# Nanobody substitutions against an Hpt domain-containing protein

The target was an Hpt domain-containing protein from uncultured Tateyamaria sp.

Target sequence: MTQDLIDTATYTELCDAMGADFVAELVNTFLEDAPNMIAALKLGASNGDVDAYRRAAHSIKSNAEVFGAAPLAKQAREMELTGLPVANPPIPTLEAIYADTVRCLRALRDA

Starting nanobody, numbered sequentially along the chain: QVQLVESGGGLVQAGGSLRLSCAASGFTGDLLVMAWYRQAPGKEREWVAAIITSMGFTKYADSVKGRFTISRDNAKNTVYLQMNSLKPEDTAVYYCYVYQGRFYWGQGTQVTVSA

The two are predicted to dock like this:
Amino acid sequence: MTQDLIDTATYTELCDAMGADFVAELVNTFLEDAPNMIAALKLGASNGDVDAYRRAAHSIKSNAEVFGAAPLAKQAREMELTGLPVANPPIPTLEAIYADTVRCLRALRDA
Amino acid sequence: QVQLVESGGGLVQAGGSLRLSCAASGFTGDLLVMAWYRQAPGKEREWVAAIITSMGFTKYADSVKGRFTISRDNAKNTVYLQMNSLKPEDTAVYYCYVYQGRFYWGQGTQVTVSA
Repeated sequence: MTQDLIDTATYTELCDAMGADFVAELVNTFLEDAPNMIAALKLGASNGDVDAYRRAAHSIKSNAEVFGAAPLAKQAREMELTGLPVANPPIPTLEAIYADTVRCLRALRDA
Repeated sequence: QVQLVESGGGLVQAGGSLRLSCAASGFTGDLLVMAWYRQAPGKEREWVAAIITSMGFTKYADSVKGRFTISRDNAKNTVYLQMNSLKPEDTAVYYCYVYQGRFYWGQGTQVTVSA
């Protein structure tokens, strides 16, 4: 589970470079901010605001990349690159990956 | 090819100031984490300051809080470390670290603070 959602080599390298306490603080900051990024994504989609949708997807991608959260980063990157579709933006798919990613990040922070 | 070049090191008296620069070249896209580390002779490497661009977040080691400031110039892919009120215990080789898919670090620049 954790290995599939988070590249543990990337996470470990970040801890080695910055210290585990610092990385735990980064995880806490991400967990605090990510719901706002997802809300911005949803609002952009609801309003037909292509730029807001892409900016939110970019933010989610960039934050996920910090931790090696590859599936979340990949999904967000695809949304950023393809832009807001006419129908059915893949927000439920992103949210499912995010929920799993949160569980893995909490486990890594608390280990 | 990616390259990090530190500059701005030197000899300075205690209480003085130095400004370190790290010019990042050869990178495509956003630099996600930019940081400074230091290593004194015979000691372990310690992080000093970091800026996490994706989170709008800066952080400092307790030993340098209030004296050092990390900043960046996104137009030039350059990170700076402004070091004020320098102490002899700040003497070290200072390394620039950046993260974009993997970590990169430079050759280091010597900072020597005399009593």

All structures and binding effects described here were computed, and none was measured.

## CDR contacts along the target helices

The first design changed the binder's aspartate 30 to tyrosine, isoleucine 52 to phenylalanine, methionine 55 to leucine and tyrosine 99 to lysine. Computed binding went down, and the starting nanobody remained the running best. Originally, Asp30 in CDR1 hydrogen-bonded to target His58, and Tyr99 in CDR3 met target Val66 and the Glu65 backbone. In CDR2, Ile52 lay against target Phe22 and Leu26, and Met55 against target Thr29, Asn63 and Phe67. The variant could not be placed reliably, so no single cause could be identified.

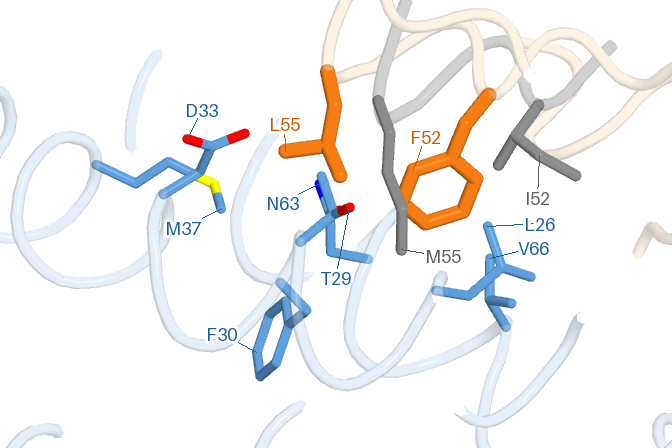
Methionine 55 to leucine and isoleucine 52 to phenylalanine, with old side chains in gray, new ones in orange, and target residues including Leu26, Thr29 and Asn63 in blue. Each close-up shows one of several predicted models, with close polar atoms joined by dashes; the text goes by what most predictions agree on, which may be fewer bonds.

Changing phenylalanine 103 to asparagine in CDR3 left computed binding about level, and the substitution was not kept. The ring had covered target Glu13, Leu14 and Ala17, whereas asparagine hydrogen-bonded to the Glu13 backbone. That bond, with a new contact between binder Tyr99 and target Leu14, may have offset the lost packing.

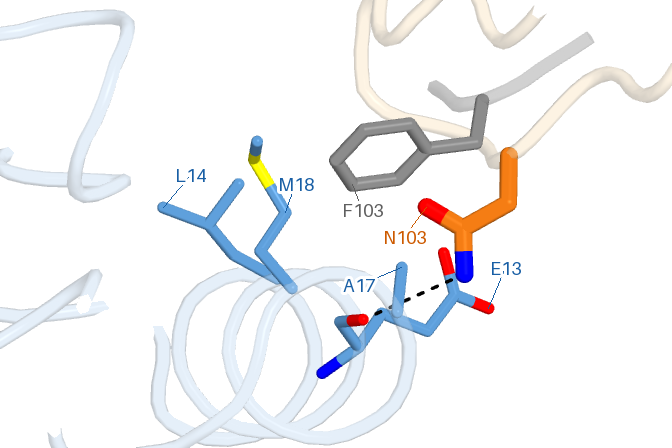
Phenylalanine 103 to asparagine, beside target Glu13, Leu14, Ala17 and Met18.

With alanine 35 to phenylalanine and methionine 55 to threonine, the nanobody was less likely to bind, by the model, and both were dropped. Ala35 in CDR1 had touched target Met18. A ring might crowd that spot, and threonine might fall short of target Thr29 and Phe67, but no dependable pose was available to check either idea.

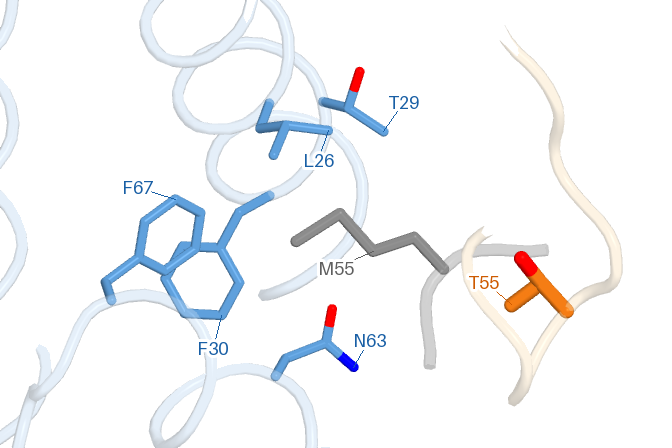
Methionine 55 to threonine, overlaid on the earlier design's pose near target Thr29, Asn63 and Phe67.

Substituting alanine 50 to lysine in CDR2 lowered computed binding, leaving the running best unchanged. Alanine had rested against target Phe22. The variant's placement was uncertain, though a long, charged side chain plausibly fits poorly in a small nonpolar space.

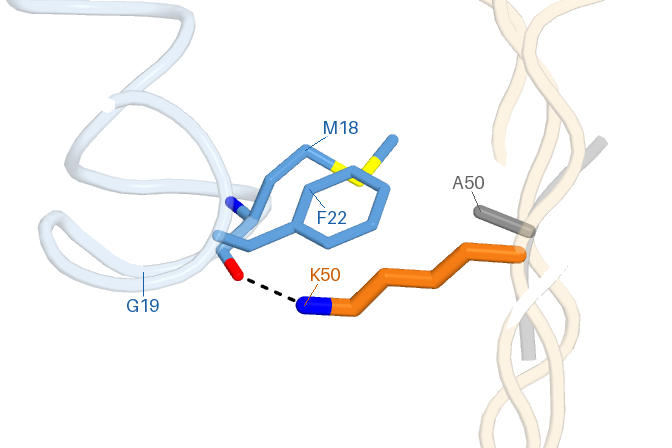
Alanine 50 to lysine, with target Met18, Gly19 and Phe22.

Computed binding went up with isoleucine 52 to valine, and this design became the running best. Valine, one carbon smaller, kept the contact with target Leu26 and gave up Phe22, while binder Phe103 gained target Met18. The smaller side chain may have let the surfaces settle together more comfortably.

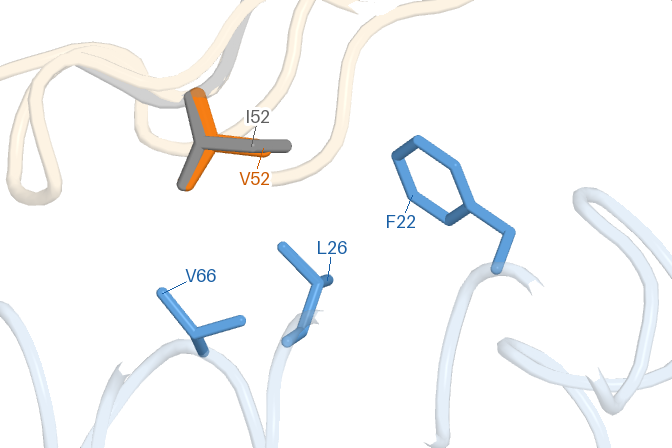
Isoleucine 52 to valine, among target Phe22, Leu26 and Val66.

## CDR3 near target Glu65 and Val66

The next design combined tyrosine 99 to arginine with glycine 101 to aspartate. It was more likely to bind, by the model, and both substitutions were carried forward. Where tyrosine had leaned on target Val66, arginine hydrogen-bonded to that residue's backbone, a role suited to its long reach and donor groups. Binder Tyr97 also gained packing with target Ala17 and Met18. Gly101 had grazed target Thr10, and aspartate found no lasting partner. Arginine therefore seemed the likelier contributor, although it was not tested alone.

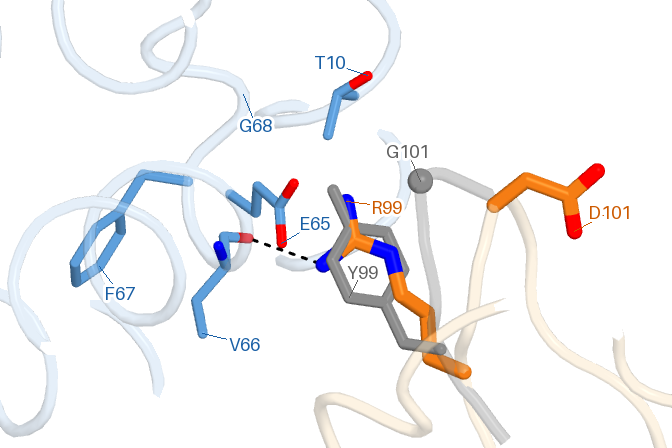
Tyrosine 99 to arginine and glycine 101 to aspartate, with target Thr10, Glu65 and Val66.

Changing glutamine 100 to arginine raised computed binding and gave a new running best. Glutamine had made no consistent contact, while arginine formed a salt bridge with target Glu65. Giving an idle loop position a charge opposite to that of the nearby target surface probably explained the gain.

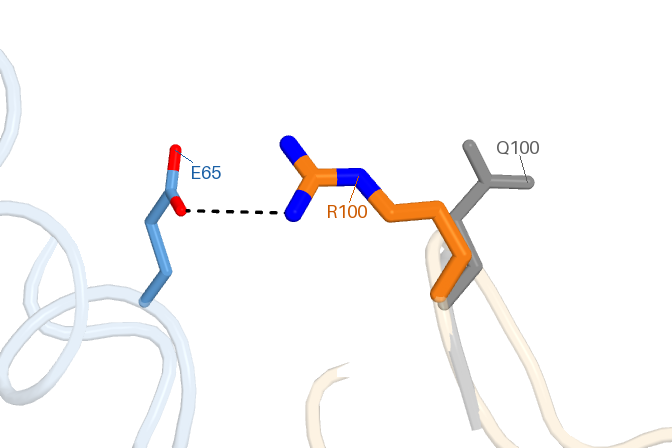
Glutamine 100 to arginine, beside target Glu65.

## The surface around target Met18 and Phe22

Valine 33 to isoleucine together with threonine 58 to isoleucine made little difference to computed binding, and the running best stood. In CDR1, Val33 had brushed target Leu14, Met18 and Val66, and isoleucine brushed only Leu14. Binder position 58, in CDR2, had no stable contact in either form.

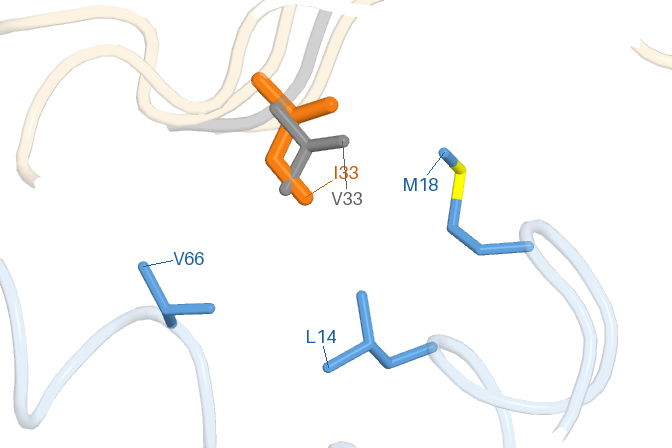
Valine 33 to isoleucine, with target Leu14, Met18 and Val66.

After phenylalanine 103 to glutamine, computed binding fell, so phenylalanine stayed. Its ring had spread across target Glu13, Leu14, Ala17 and Met18, while glutamine only skimmed Glu13 and Ala17. Unlike the earlier asparagine, it made no backbone hydrogen bond in exchange, which may be why these similar amides fared differently.

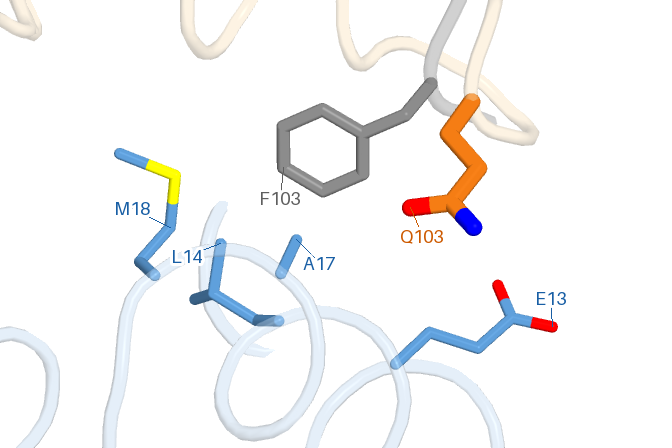
Phenylalanine 103 to glutamine, near target Glu13, Leu14, Ala17 and Met18.

Phenylalanine 57 to valine, in CDR2, made the nanobody less likely to bind, by the model, and this design was set aside. Valine still met target Phe22, Leu26 and Thr29 but no longer reached Glu25. Nearby packing shifted too, as binder Val52 gained target Phe22 and Val66 and binder Met55 lost target Asn63 and Val66. In this background, the exchange apparently did not make up for the missing ring.

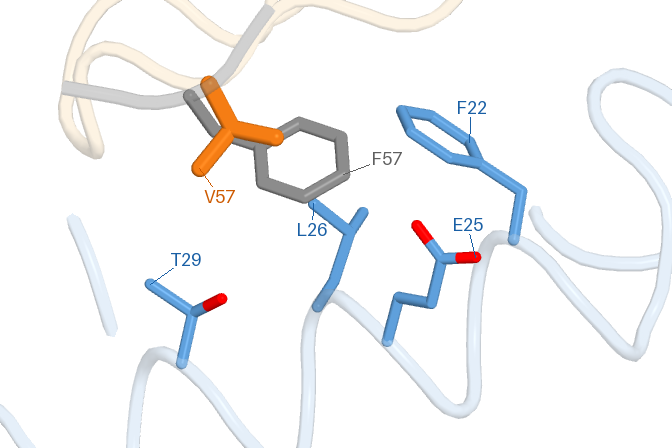
Phenylalanine 57 to valine, with target Phe22, Glu25, Leu26 and Thr29.

When serine 54 to alanine accompanied phenylalanine 57 to valine, computed binding roughly matched that of the running best, which was retained. Like serine, Ala54 in CDR2 touched target Ser62 and hydrogen-bonded through its own backbone to target Asn63, so the hydroxyl looked dispensable. Val57 lay against target Phe22 and Leu26. Alanine seemed to cancel the cost of valine alone, though the contacts did not show how.

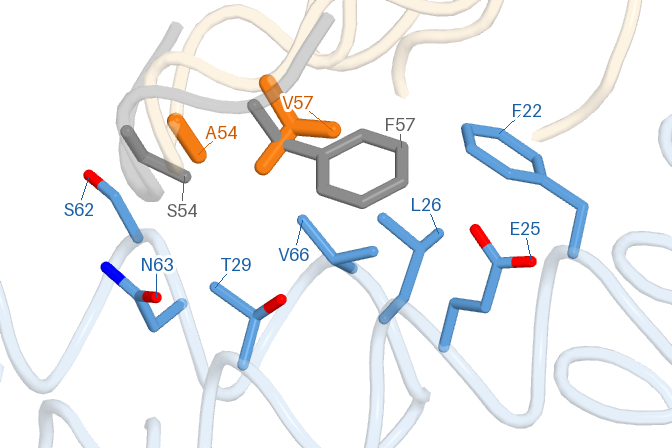
Phenylalanine 57 to valine and serine 54 to alanine, near target Phe22, Leu26, Ser62 and Asn63.

Changing valine 33 to proline sent computed binding sharply down, and the substitution was discarded. Proline actually sat more closely against target Leu14 and Met18, but binder Leu32, Ser54 and Tyr97 lost packing with target Glu65, Ser62 and Met18, respectively. Proline restricts the backbone and lacks an amide hydrogen, so it may have distorted CDR1 and its surroundings.

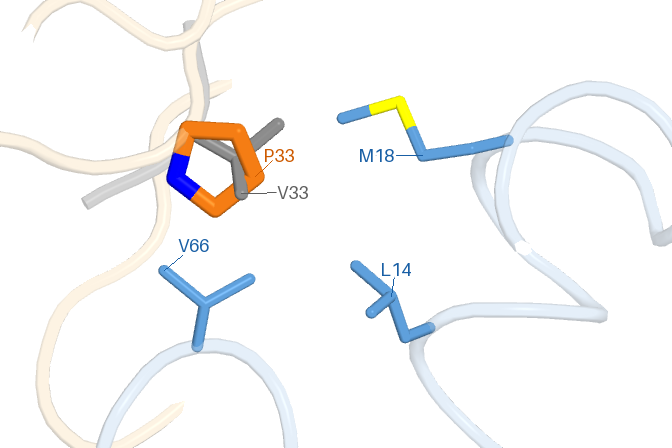
Valine 33 to proline, beside target Leu14, Met18 and Val66.

## The Glu65 edge and the neighbouring nonpolar surface

A design with leucine 32 to lysine and arginine 100 to histidine was less likely to bind, by the model, and was not adopted. Lys32 in CDR1 preserved leucine's packing against target Glu65 and added a salt bridge to it, while His100 lost arginine's bridge. Supplying the charge from CDR1 was apparently not an equal trade, though either substitution could have caused the decline.

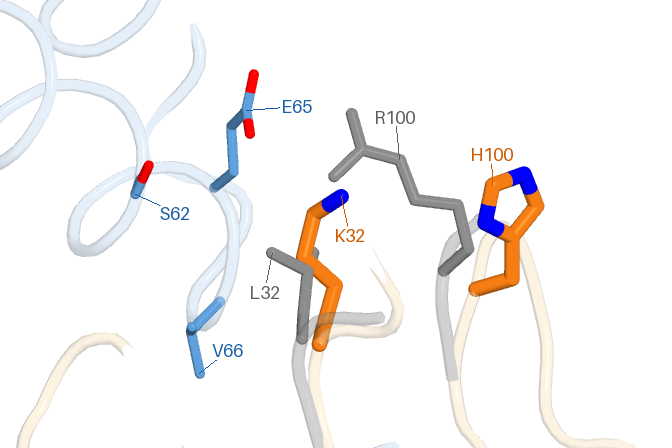
Leucine 32 to lysine and arginine 100 to histidine, with target Ser62, Glu65 and Val66.

Another design brought together glycine 29 to glutamate, valine 33 to isoleucine, serine 54 to alanine and phenylalanine 57 to valine. Computed binding rose, and all four entered the running best. Gly29 in CDR1 had lacked a steady partner, whereas glutamate formed a salt bridge with target Arg77, despite also lying near the like-charged target Glu65. Ile33 turned a glancing contact with target Met18 into closer packing. Ala54 preserved the contacts with target Ser62 and Asn63, and Val57 held target Phe22 and Leu26 while giving up Glu25 and Thr29. The salt bridge was a plausible source of the gain, since the other substitutions had appeared in designs that brought none, but the combination could also have mattered.

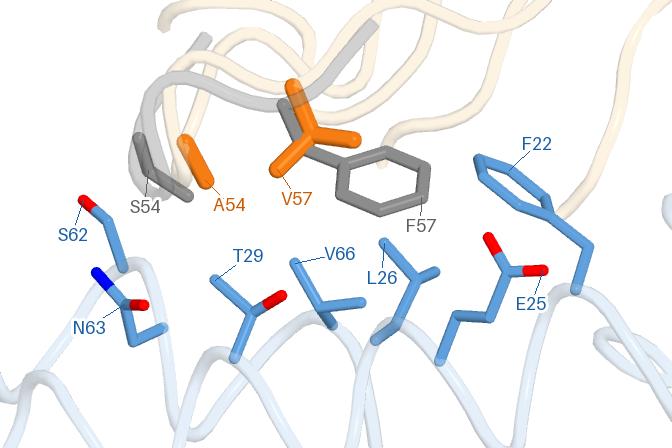
Phenylalanine 57 to valine and serine 54 to alanine, among target Phe22, Glu25, Leu26, Thr29, Ser62 and Asn63.

Computed binding went down with arginine 99 to histidine, so arginine was kept. In the running best, it hydrogen-bonded to the backbone of target Glu65 and Val66 and lay against Val66. Histidine made only faint contact with Val66 and was probably too short to reproduce those bonds.

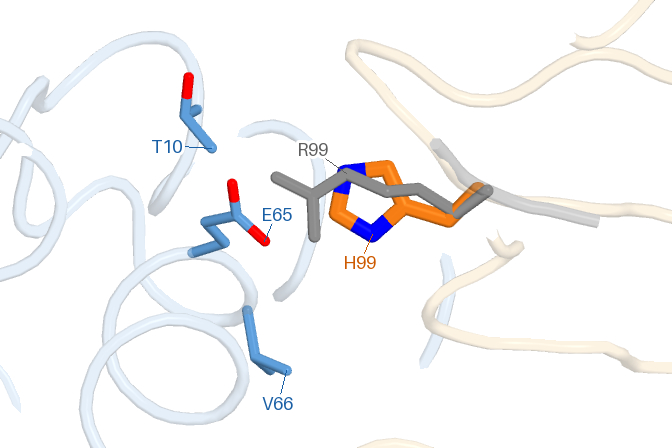
Arginine 99 to histidine, near target Thr10, Glu65 and Val66.

Leucine 32 to glutamine, arginine 99 to histidine, arginine 102 to tyrosine and phenylalanine 103 to histidine were then combined. By the model, this design was far less likely to bind, and none was kept. Binder positions 32, 99 and 102 all disengaged, losing Leu32's packing with target Glu65, Arg99's bonds to the target backbone and Arg102's light touch on target Glu13. His103 retained only target Ala17. The damage may have been spread over several of these sites.

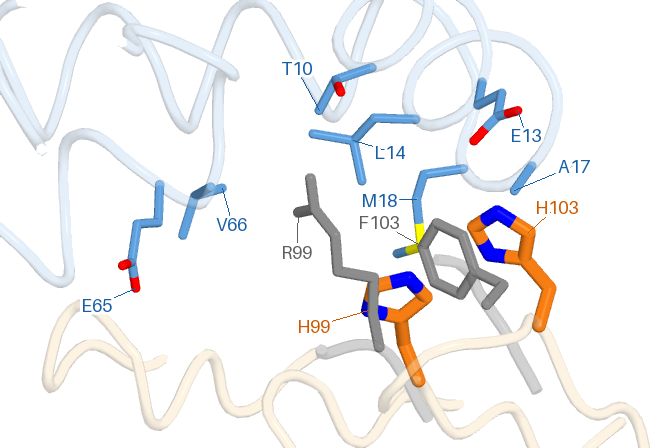
Phenylalanine 103 to histidine and arginine 99 to histidine, with target Glu13, Ala17, Glu65 and Val66.

On its own, leucine 32 to phenylalanine caused a large drop in computed binding and was rejected. The ring did not maintain leucine's contact with target Glu65. Binder Arg99 also lost its hydrogen bonds to the backbone of target Glu65 and Val66, and binder Val52 lost target Phe22. The bulkier, stiffer side chain may have disturbed the fit well beyond its own position.

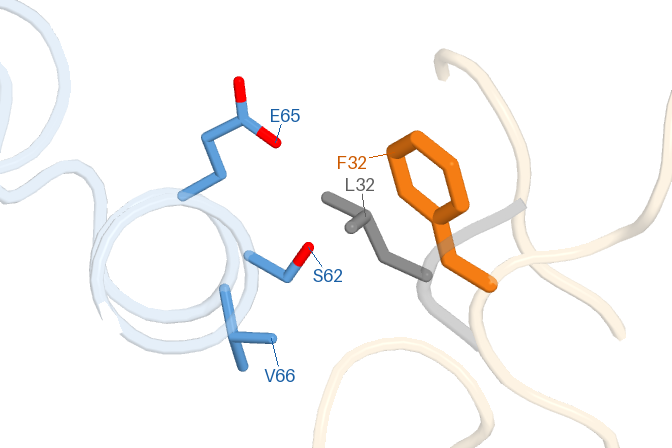
Leucine 32 to phenylalanine, beside target Ser62, Glu65 and Val66.

With valine 57 to leucine, tyrosine 97 to arginine, arginine 102 to phenylalanine and phenylalanine 103 to leucine, computed binding fell steeply, and the running best was unchanged. Leu57 kept target Leu26 but traded Phe22 for Thr29. In CDR3, Tyr97 had hydrogen-bonded to the backbone of target Ala17 and rested on Met18, whereas arginine only grazed target Glu13 and Ala17. Phe102 had no lasting contact, and Leu103 reached only target Glu13. Framework Trp47 of the binder also lost target Met18, suggesting that uncovering this nonpolar patch was costly, though no one substitution could be blamed.

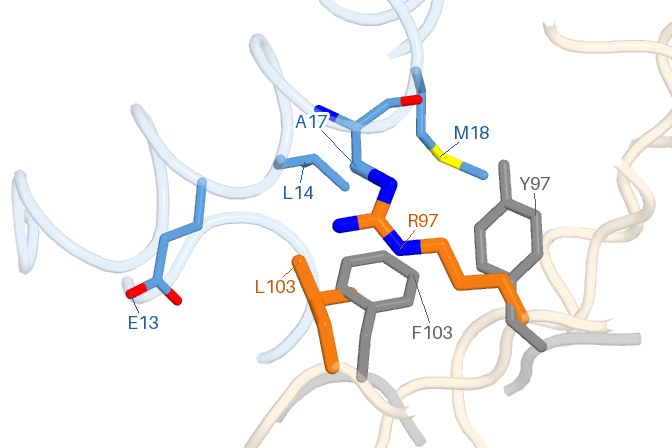
Phenylalanine 103 to leucine and tyrosine 97 to arginine, near target Glu13, Leu14, Ala17 and Met18.

## The whole interface

The best design overall differed from the start by carrying Glu29, Ile33, Val52, Ala54, Val57, Arg99, Arg100 and Asp101. It was far more likely to bind, by the model, and its interface was predicted with confidence.

Its sequence: QVQLVESGGGLVQAGGSLRLSCAASGFTEDLLIMAWYRQAPGKEREWVAAIVTAMGVTKYADSVKGRFTISRDNAKNTVYLQMNSLKPEDTAVYYCYVRRDRFYWGQGTQVTVSA

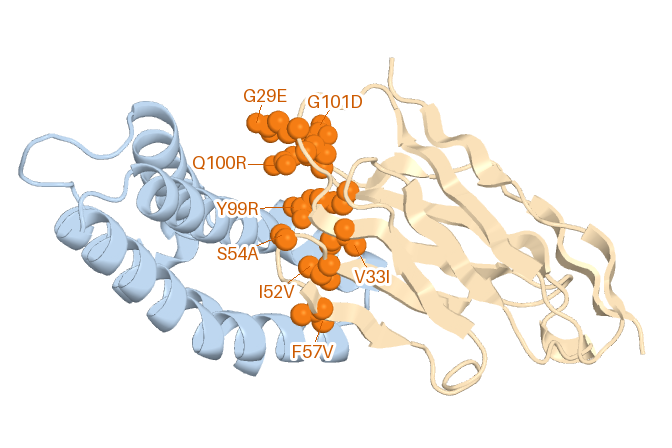
The final complex, with the target in pale blue, the binder in pale orange and the side chains that differ from the start as orange spheres.

The predictions favored a binder that covered the target's helices with nonpolar side chains. Binder Ile33, Trp47, Tyr97 and Phe103 gathered around target Met18, while binder Val52, Met55 and Val57 covered the area of target Phe22, Leu26 and Val66. Bigger was not always better: valine outdid isoleucine at binder position 52, and alanine sufficed at 54, where the backbone made the hydrogen bond. Valine at 57 was tolerated only in designs that also had Ala54.

Around that core, the predictions favored long, charged side chains. Binder Arg99 reached the backbone of target Glu65 and Val66, and binder Arg100, Lys59 and Glu29 paired with target Glu65, Glu25 and Arg77, respectively. Single substitutions supported the two arginines most directly.

In the binder, the predictions argued against proline at 33 and phenylalanine at 32 most strongly, and also against lysine at 50, histidine at 99, and giving up the ring at 103 without a compensating contact.